The target is the helix-turn-helix conjugative transposon-like domain-containing protein from Bacillaceae.

Target sequence: MNDYPLLPYSVILMAVQGDSQAMDKVVNHYKGYIISLAKRKIVDENGNTALIVDDEWKRRIELKLIKAVIKFKFH

Starting binder sequence: SRPSRRIRLFLARVKGGGPNGEEIRRSVPVRFLAELVRSGRISADDLRRQAERAAEEAEEHGSDEAAEKALILLFAAELAEESQ

Co-folded model of the target and the binder:
């Protein structure tokens, strides 16, 4: 099932080399998935639940992606 | 080539069999690497070789970061090959 286009390989290679604009494109490619993982359930005083996007958690998920990109070795 | 049986069993027991393992399976790094395999950019064998090196580093130095890296690489190879 194809939901969206693949990242161009040239963008991935530039991101691996530390190009910040290329890395932004990689992160943006996964933006929807990252946001879905960053949603956290909170419980209010009445016991009701809500989903919010936790910005600190989102940043942590983004950093894990960035780390994976720069540590991966292409051969 | 595949990571050694000892290393695979160690990683599965420590990191991959519990709630933390399921969290890693769903992580963005796993999805990223699996998509690279499915698109033909890299091979699952390349991921497994890197996972073996990371697992050896984790055992030698007690590194939780290296152990997590090994699991990410193994899960990405697994996810890429589960397709249909």
């Amino acid at each position: 099932m194809n939901d969206y286009p693949l990242l161009p390989y040239s963008v991935i290679l530039m991101a691996v080399q530390g190009d910040s604009q290329a890395m932004d494109k990689v992160v943006n490619h996964y933006k929807g998935y990252i946001i879905s993982l960053a949603k956290r359930k909170i419980v209010d005083e009445n016991g009701n639940t809500a989903l919010i996007v936790d910005d600190e958690w989102k940043r942590r998920i983004e950093l894990k992606l960035i780390k994976a990109v720069i540590k991966f070795k292409f051969h | 080539s595949r990571p050694s049986r000892r290393i695979r069993l160690f990683l599965a027991r420590v990191k991959g069999g519990g709630p933390n393992g399921e969290e890693i399976r769903r992580s963005v790094p796993v999805r990223f690497l699996a998509e690279l395999v499915r698109s033909g950019r890299i091979s699952a064998d390349d991921l497994r070789r890197q996972a073996e090196r990371a697992a050896e580093e984790a055992e030698e130095h007690g590194s939780d970061e290296a152990a997590e890296k090994a699991l990410i690489l193994l899960f990405a190879a697994e996810l890429a090959e589960e397709s249909q």

All structures and binding effects described here are computed predictions, not experimental measurements.

## Variant 1: position 35

The binder bearing glutamate 35 to leucine is predicted to fall far behind the running best, for now the starting design. Glu35, in binder helix 3, lies against target Tyr30 and hydrogen-bonds to it. Leucine cannot make that bond, and the model finds no reliable placement for the variant, suggesting that this site needs a polar partner.

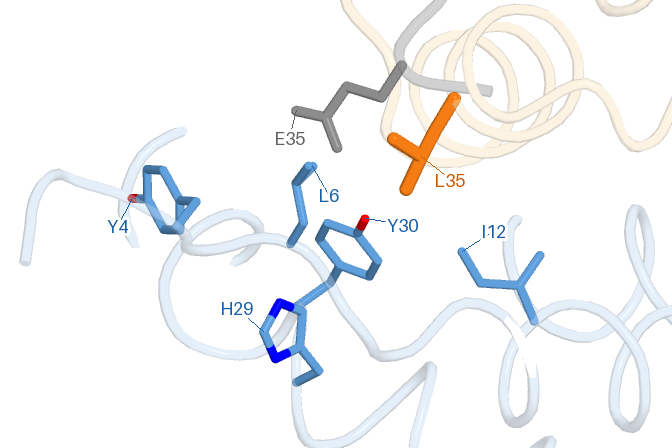
Glutamate 35 to leucine near target His29 and Tyr30, with the old side chain gray, the new one orange and target residues blue. Each close-up shows one of several predicted models, with close polar atoms joined by dashes; the text follows the consensus of the predictions, so the two can differ.

## Variant 2: positions 23, 32, 36 and 65

Calculations indicate that glutamate 23 to lysine, phenylalanine 32 to tryptophan, leucine 36 to alanine and glutamate 65 to tyrosine together disfavor complex formation. In binder helix 3, Phe32 nestles among target Ile12, Tyr30, Leu65 and Val69, while Leu36 covers target Ile12. Binder Glu23 only grazes target Trp57, and binder Glu65 forms a salt bridge with target Lys71. The variant docks uncertainly; crowding, lost packing and the missing charge could each contribute.

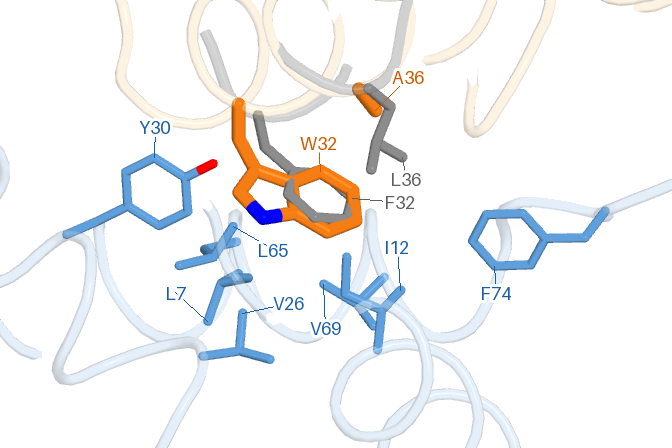
Phenylalanine 32 to tryptophan and leucine 36 to alanine, overlaid on the earlier pose near target Ile12, Tyr30 and Leu65.

## Variant 3: position 73

For leucine 73 to tyrosine, the predicted verdict is strongly stabilizing for binding. Leu73, in binder helix 5, has no consistent target contact, and tyrosine only brushes target Phe72. Elsewhere, binder Glu35 gains a hydrogen bond to target His29. These small differences do not readily explain so large a gain. This variant becomes the running best.

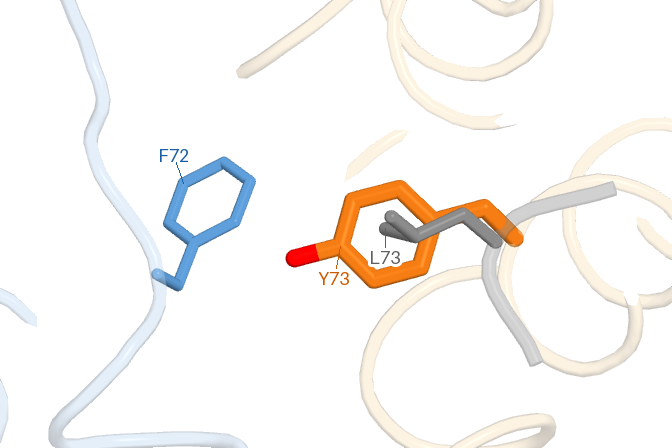
Leucine 73 to tyrosine beside target Phe72.

## Variant 4: positions 26, 31, 32 and 41

The set of arginine 26 to leucine, arginine 31 to alanine, phenylalanine 32 to tyrosine and arginine 41 to isoleucine roughly matches the running best in the model. The binder sits differently, however. Its residues 26, 32 and 41 lose their hold on the target, and a backbone hydrogen bond to target Tyr33 now comes from Ala31 instead of Arg26. The tie therefore says little about tolerance in the original arrangement, and the set is not kept.

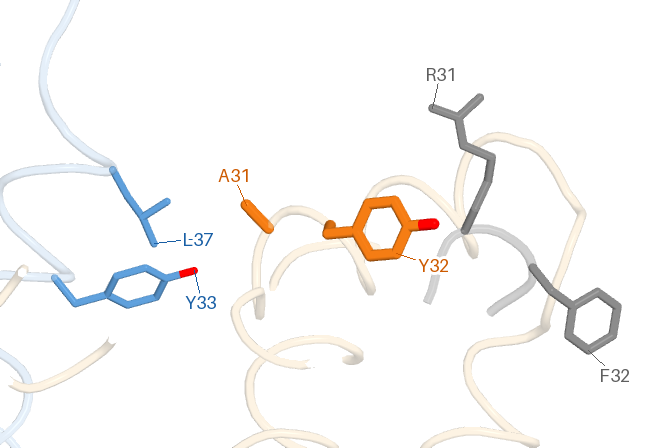
Arginine 31 to alanine and phenylalanine 32 to tyrosine near target Tyr33 and Leu37, with the old binder overlaid on the new pose.

## Variant 5: position 41

With arginine 41 to tyrosine, predicted binding deteriorates sharply. Arg41, in the binder loop after helix 3, rests against target Tyr9. The tyrosine variant has no dependable docked structure, so the cause is unclear, though a rigid ring may be hard to accommodate in this particular background.

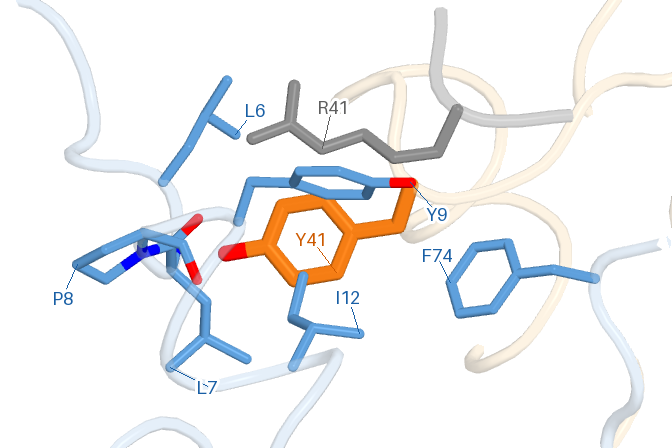
Arginine 41 to tyrosine, overlaid on the earlier pose near target Leu7, Tyr9 and Ile12.

## Variant 6: positions 31, 32, 39 and 68

The binder bearing arginine 31 to leucine, phenylalanine 32 to tyrosine, serine 39 to glutamate and glutamate 68 to valine is predicted to underperform the running best by far. Binder Arg31 lies along target Tyr30 and Tyr33, Ser39 skims target Leu6, and Glu68 pairs with target Lys64. No convincing complex emerges. Breaking that salt bridge and bringing a hydroxyl into Phe32's nonpolar site are both plausible costs, but neither is isolated.

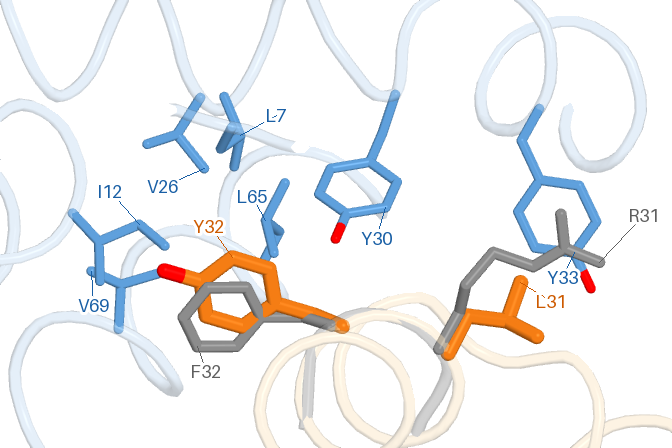
Phenylalanine 32 to tyrosine and arginine 31 to leucine, overlaid on the earlier pose near target Tyr30, Tyr33 and Leu65.

## Variant 7: position 50

Calculations indicate that glutamine 50 to histidine strongly disfavors complex formation. Gln50, in binder helix 4, lightly touches target Phe72 and Lys73, and histidine reaches only the lysine. Binder Val28 and Glu35 actually gain contacts, with target Ile61 and the Leu7 backbone respectively, so the contacts leave this large drop unexplained.

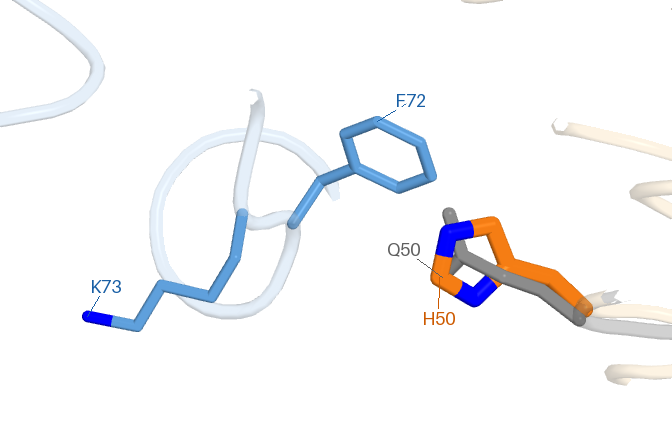
Glutamine 50 to histidine beside target Phe72 and Lys73.

## Variant 8: positions 23, 35, 39 and 73

For glutamate 23 to threonine, glutamate 35 to tryptophan, serine 39 to alanine and tyrosine 73 to methionine, the predicted verdict is strongly destabilizing. The model cannot place this binder with confidence. Binder residues 23 and 39 were marginal contacts, so likelier causes are the loss of Tyr73 or the bulky ring replacing Glu35, which hydrogen-bonded to target His29 and Tyr30.

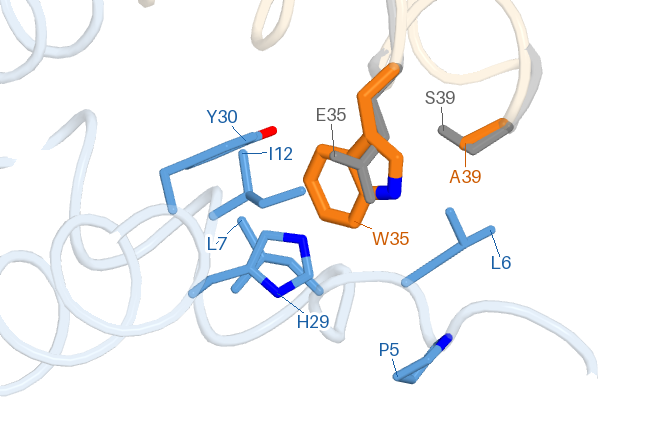
Glutamate 35 to tryptophan and serine 39 to alanine, overlaid on the earlier pose near target Leu6, His29 and Tyr30.

## Variant 9: position 33

Leucine 33 to phenylalanine outperforms the running best in the model. Leu33, in binder helix 3, meets target Phe72; the larger ring keeps that contact and reaches target Ala68, probably covering this nonpolar surface more fully. Binder Phe32 adds target Val26, Pro29 trades target Lys64 for Leu65, and Gln50 hydrogen-bonds to the target Lys73 backbone, although binder Leu36 leaves Phe72. The mutation is carried forward.

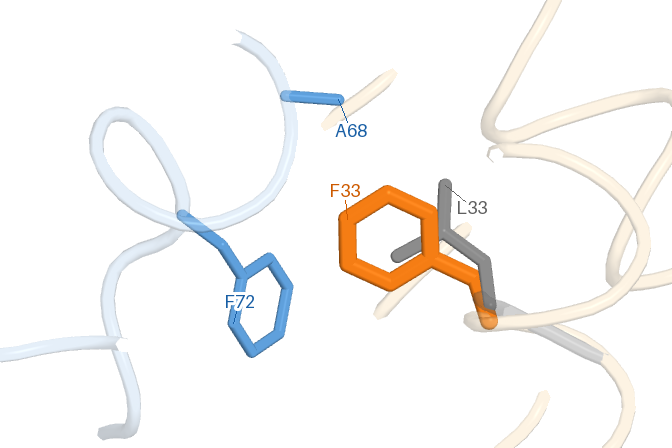
Leucine 33 to phenylalanine beside target Ala68 and Phe72.

## Variant 10: position 50

With glutamine 50 to histidine, now alongside binder Phe33, predicted binding is essentially unchanged. Histidine gives up glutamine's hydrogen bond to the target Lys73 backbone and leans on target Phe72, apparently an even trade. The mutation is not kept, but its contrast with variant 7 suggests that its effect depends on the surrounding residues.

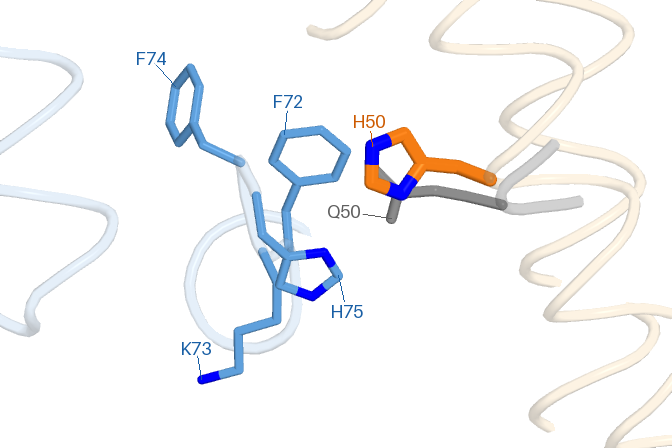
Glutamine 50 to histidine near target Phe72, Lys73 and Phe74.

## Variant 11: position 39

The binder bearing serine 39 to glycine is predicted to perform like the running best, which stays in place. At this position in binder helix 3, either residue merely grazes target Leu6, so the serine side chain seems to contribute little.

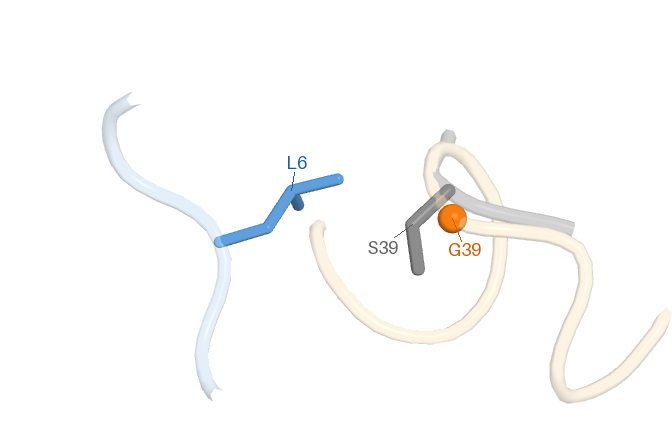
Serine 39 to glycine beside target Leu6.

## Variant 12: position 69

Calculations indicate that lysine 69 to aspartate is neutral toward complex formation. Lys69, in binder helix 5, has no lasting target contact, whereas aspartate forms a salt bridge with target Lys71, and binder Leu36 picks up target Phe74. The bridge may add little because binder Glu65 already pairs with that lysine. The mutation is left behind.

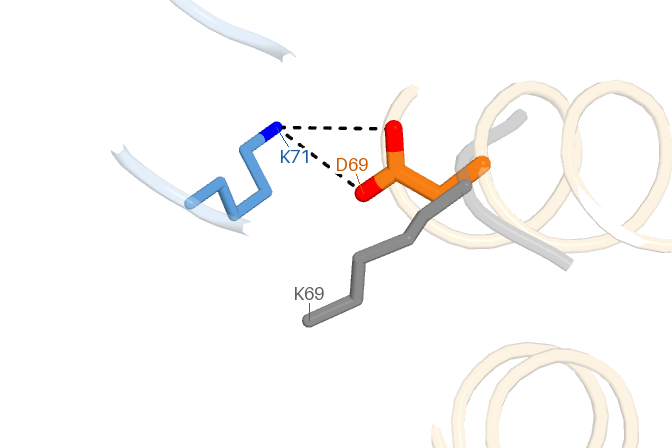
Lysine 69 to aspartate beside target Lys71.

## Variant 13: position 35

For glutamate 35 to aspartate, the predicted verdict is neutral. The shorter acid keeps the hydrogen bond to target Tyr30 but loses its packing there and its bond to target His29, while binder Arg31 settles against Tyr30. The bond to Tyr30 thus seems the more important of the two. The running best is unchanged.

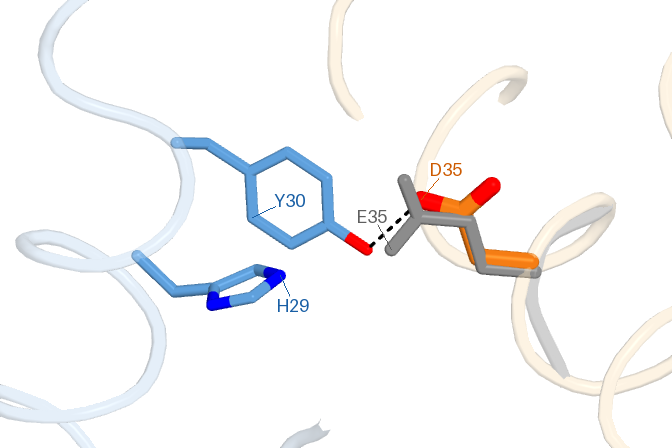
Glutamate 35 to aspartate beside target His29 and Tyr30.

## Variant 14: positions 23, 28, 31 and 65

The set of glutamate 23 to tyrosine, valine 28 to glutamate, arginine 31 to lysine and glutamate 65 to proline falls far short of the running best in the model. Val28, in binder helix 3, fits among target Tyr30, Tyr33, Ile34 and Leu65; glutamate retains only Tyr33, as one might expect of a charge in a hydrophobic site. Proline removes the salt bridge to target Lys71 and may distort binder helix 5. The binder shifts, its Phe32 leaves target Leu65, and hydrogen bonds to target His29 and Lys73 disappear. Blame cannot be assigned to any one mutation.

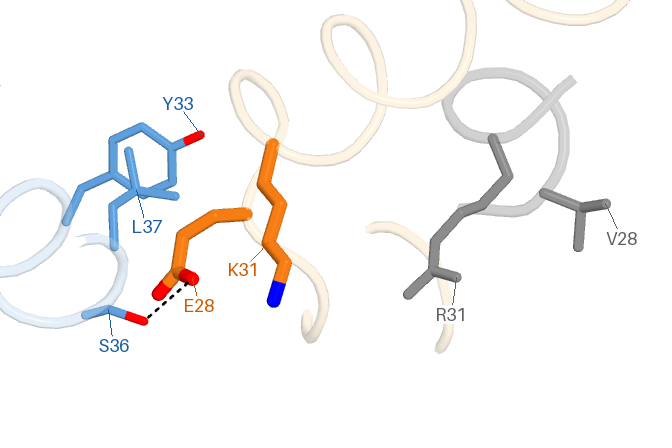
Valine 28 to glutamate and arginine 31 to lysine near target Tyr33 and Leu37, with the old binder overlaid on the new pose.

## Variant 15: positions 35, 39, 41 and 50

With glutamate 35 to aspartate, serine 39 to glycine, arginine 41 to tyrosine and glutamine 50 to histidine, predicted binding improves. Binder Tyr41 preserves arginine's contact with target Tyr9 and its hydrogen bond to the target Leu7 backbone, and adds target Ile12. Binder His50 both touches target Phe72 and bonds to the Lys73 backbone, while Asp35 still holds target Tyr30. Binder Arg38 newly engages target Leu6 and the Tyr4 backbone.

None of these mutations helped alone, and tyrosine 41 was strongly unfavorable in an earlier background, so the gain may depend on their combination or on binder Phe33. All four enter the running best.

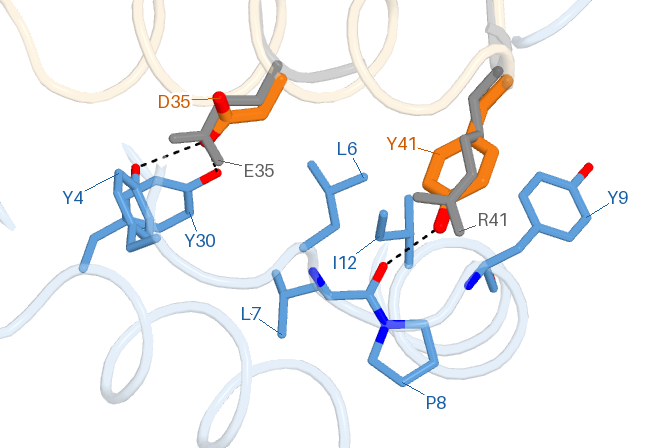
Arginine 41 to tyrosine and glutamate 35 to aspartate near target Leu7, Tyr9, Ile12 and Tyr30.

## Variant 16: positions 27, 28, 38 and 41

The binder bearing serine 27 to tyrosine, valine 28 to methionine, arginine 38 to histidine and tyrosine 41 to leucine is predicted to trail the running best badly. Binder Met28 extends to target Leu37 and Ile61, but Tyr27 and His38 make no stable contact. Backbone hydrogen bonds involving target Tyr4, Leu7 and Tyr33 vanish, and binder Phe32 leaves target Ile12. Extra nonpolar contact apparently cannot offset these combined losses.

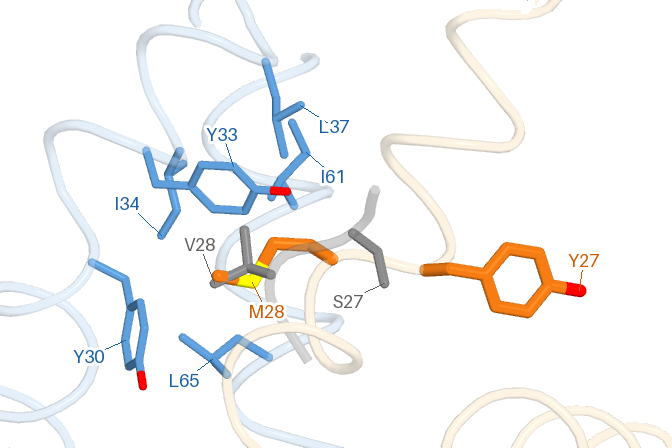
Valine 28 to methionine and serine 27 to tyrosine near target Tyr33, Leu37 and Ile61.

## Variant 17: position 32

Calculations indicate that phenylalanine 32 to isoleucine strongly disfavors complex formation. Binder Phe32 fills the space between target Ile12, Val26, Tyr30, Leu65 and Val69, and with isoleucine no trustworthy complex is found. Hydrophobicity alone seems insufficient: a smaller, branched side chain probably cannot match the flat ring's reach.

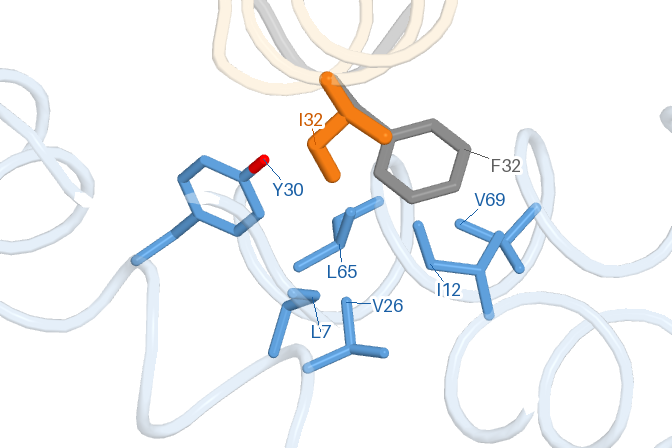
Phenylalanine 32 to isoleucine among target Ile12, Val26, Tyr30, Leu65 and Val69.

## Variant 18: positions 23, 33, 35 and 53

For glutamate 23 to glutamine, phenylalanine 33 to valine, aspartate 35 to asparagine and arginine 53 to glutamate, the predicted verdict is strongly destabilizing. Binder Val33 no longer reaches target Ala68, Asn35 still bonds to target Tyr30, and residues 23 and 53 lose faint contacts. Despite some new packing, binder His50, Ile42 and Arg38 release target Phe72, Phe74 and Tyr4, respectively. Shrinking residue 33 is a plausible cause, given variant 9, but is not isolated here.

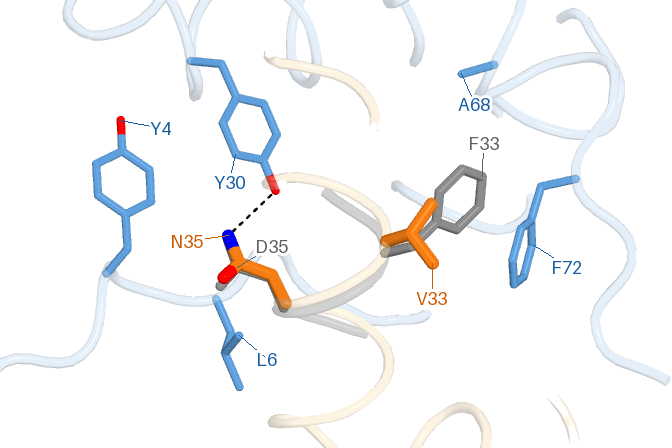
Aspartate 35 to asparagine and phenylalanine 33 to valine near target Tyr30, Ala68 and Phe72.

## Variant 19: position 31

Arginine 31 to alanine about matches the running best in the model. Alanine still touches target Tyr33 but loses Tyr30, while binder Arg38 gains packing and a backbone hydrogen bond at target Asn2. The long side chain at binder position 31 appears dispensable, though the mutation is not adopted.

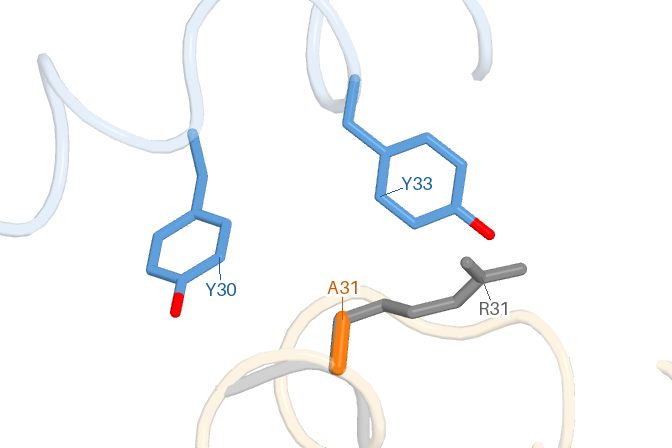
Arginine 31 to alanine beside target Tyr30 and Tyr33.

## What the predictions favor

The overall best is variant 15, which has a confidently modelled interface and is predicted to bind far better than the starting design. It carries Phe33, Asp35, Gly39, Tyr41, His50 and Tyr73.

Final binder sequence: SRPSRRIRLFLARVKGGGPNGEEIRRSVPVRFFADLVRGGYISADDLRRHAERAAEEAEEHGSDEAAEKALIYLFAAELAEESQ

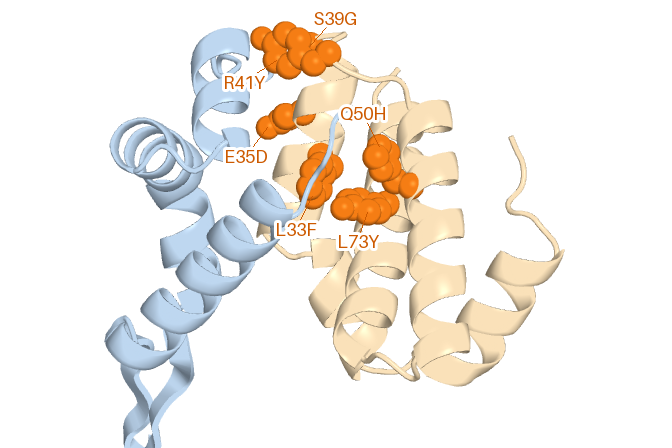
The whole final complex, with the target pale blue, the binder pale orange and side chains that differ from the start as orange spheres.

The predictions favor a hydrophobic core supplied by binder helix 3: phenylalanine at 32 among target Ile12, Val26, Tyr30, Leu65 and Val69, phenylalanine at 33 over target Ala68 and Phe72, and a compact nonpolar residue at 28 near target Tyr33 and Ile34. Beside this core, they favor an acid at binder position 35 to hydrogen-bond with target Tyr30.

Around the rim, the best design uses Arg38 and Tyr41 to bond to the backbone of the target's N-terminal loop, and Ile42, His50 and Tyr73 to gather around target Phe72. Tyr73 brings a large predicted gain, whereas Tyr41 and His50 depend on context. Binder Glu65 and Glu68 complement target Lys71 and Lys64, though neither is tested alone. Binder positions 31, 39 and 69 tolerate the single mutations tried.

The predictions argue against replacing Phe32, shrinking residue 33 or making residue 35 hydrophobic, and more tentatively against a charge at 28 or stripping away the rim's hydrogen bonds and salt bridges.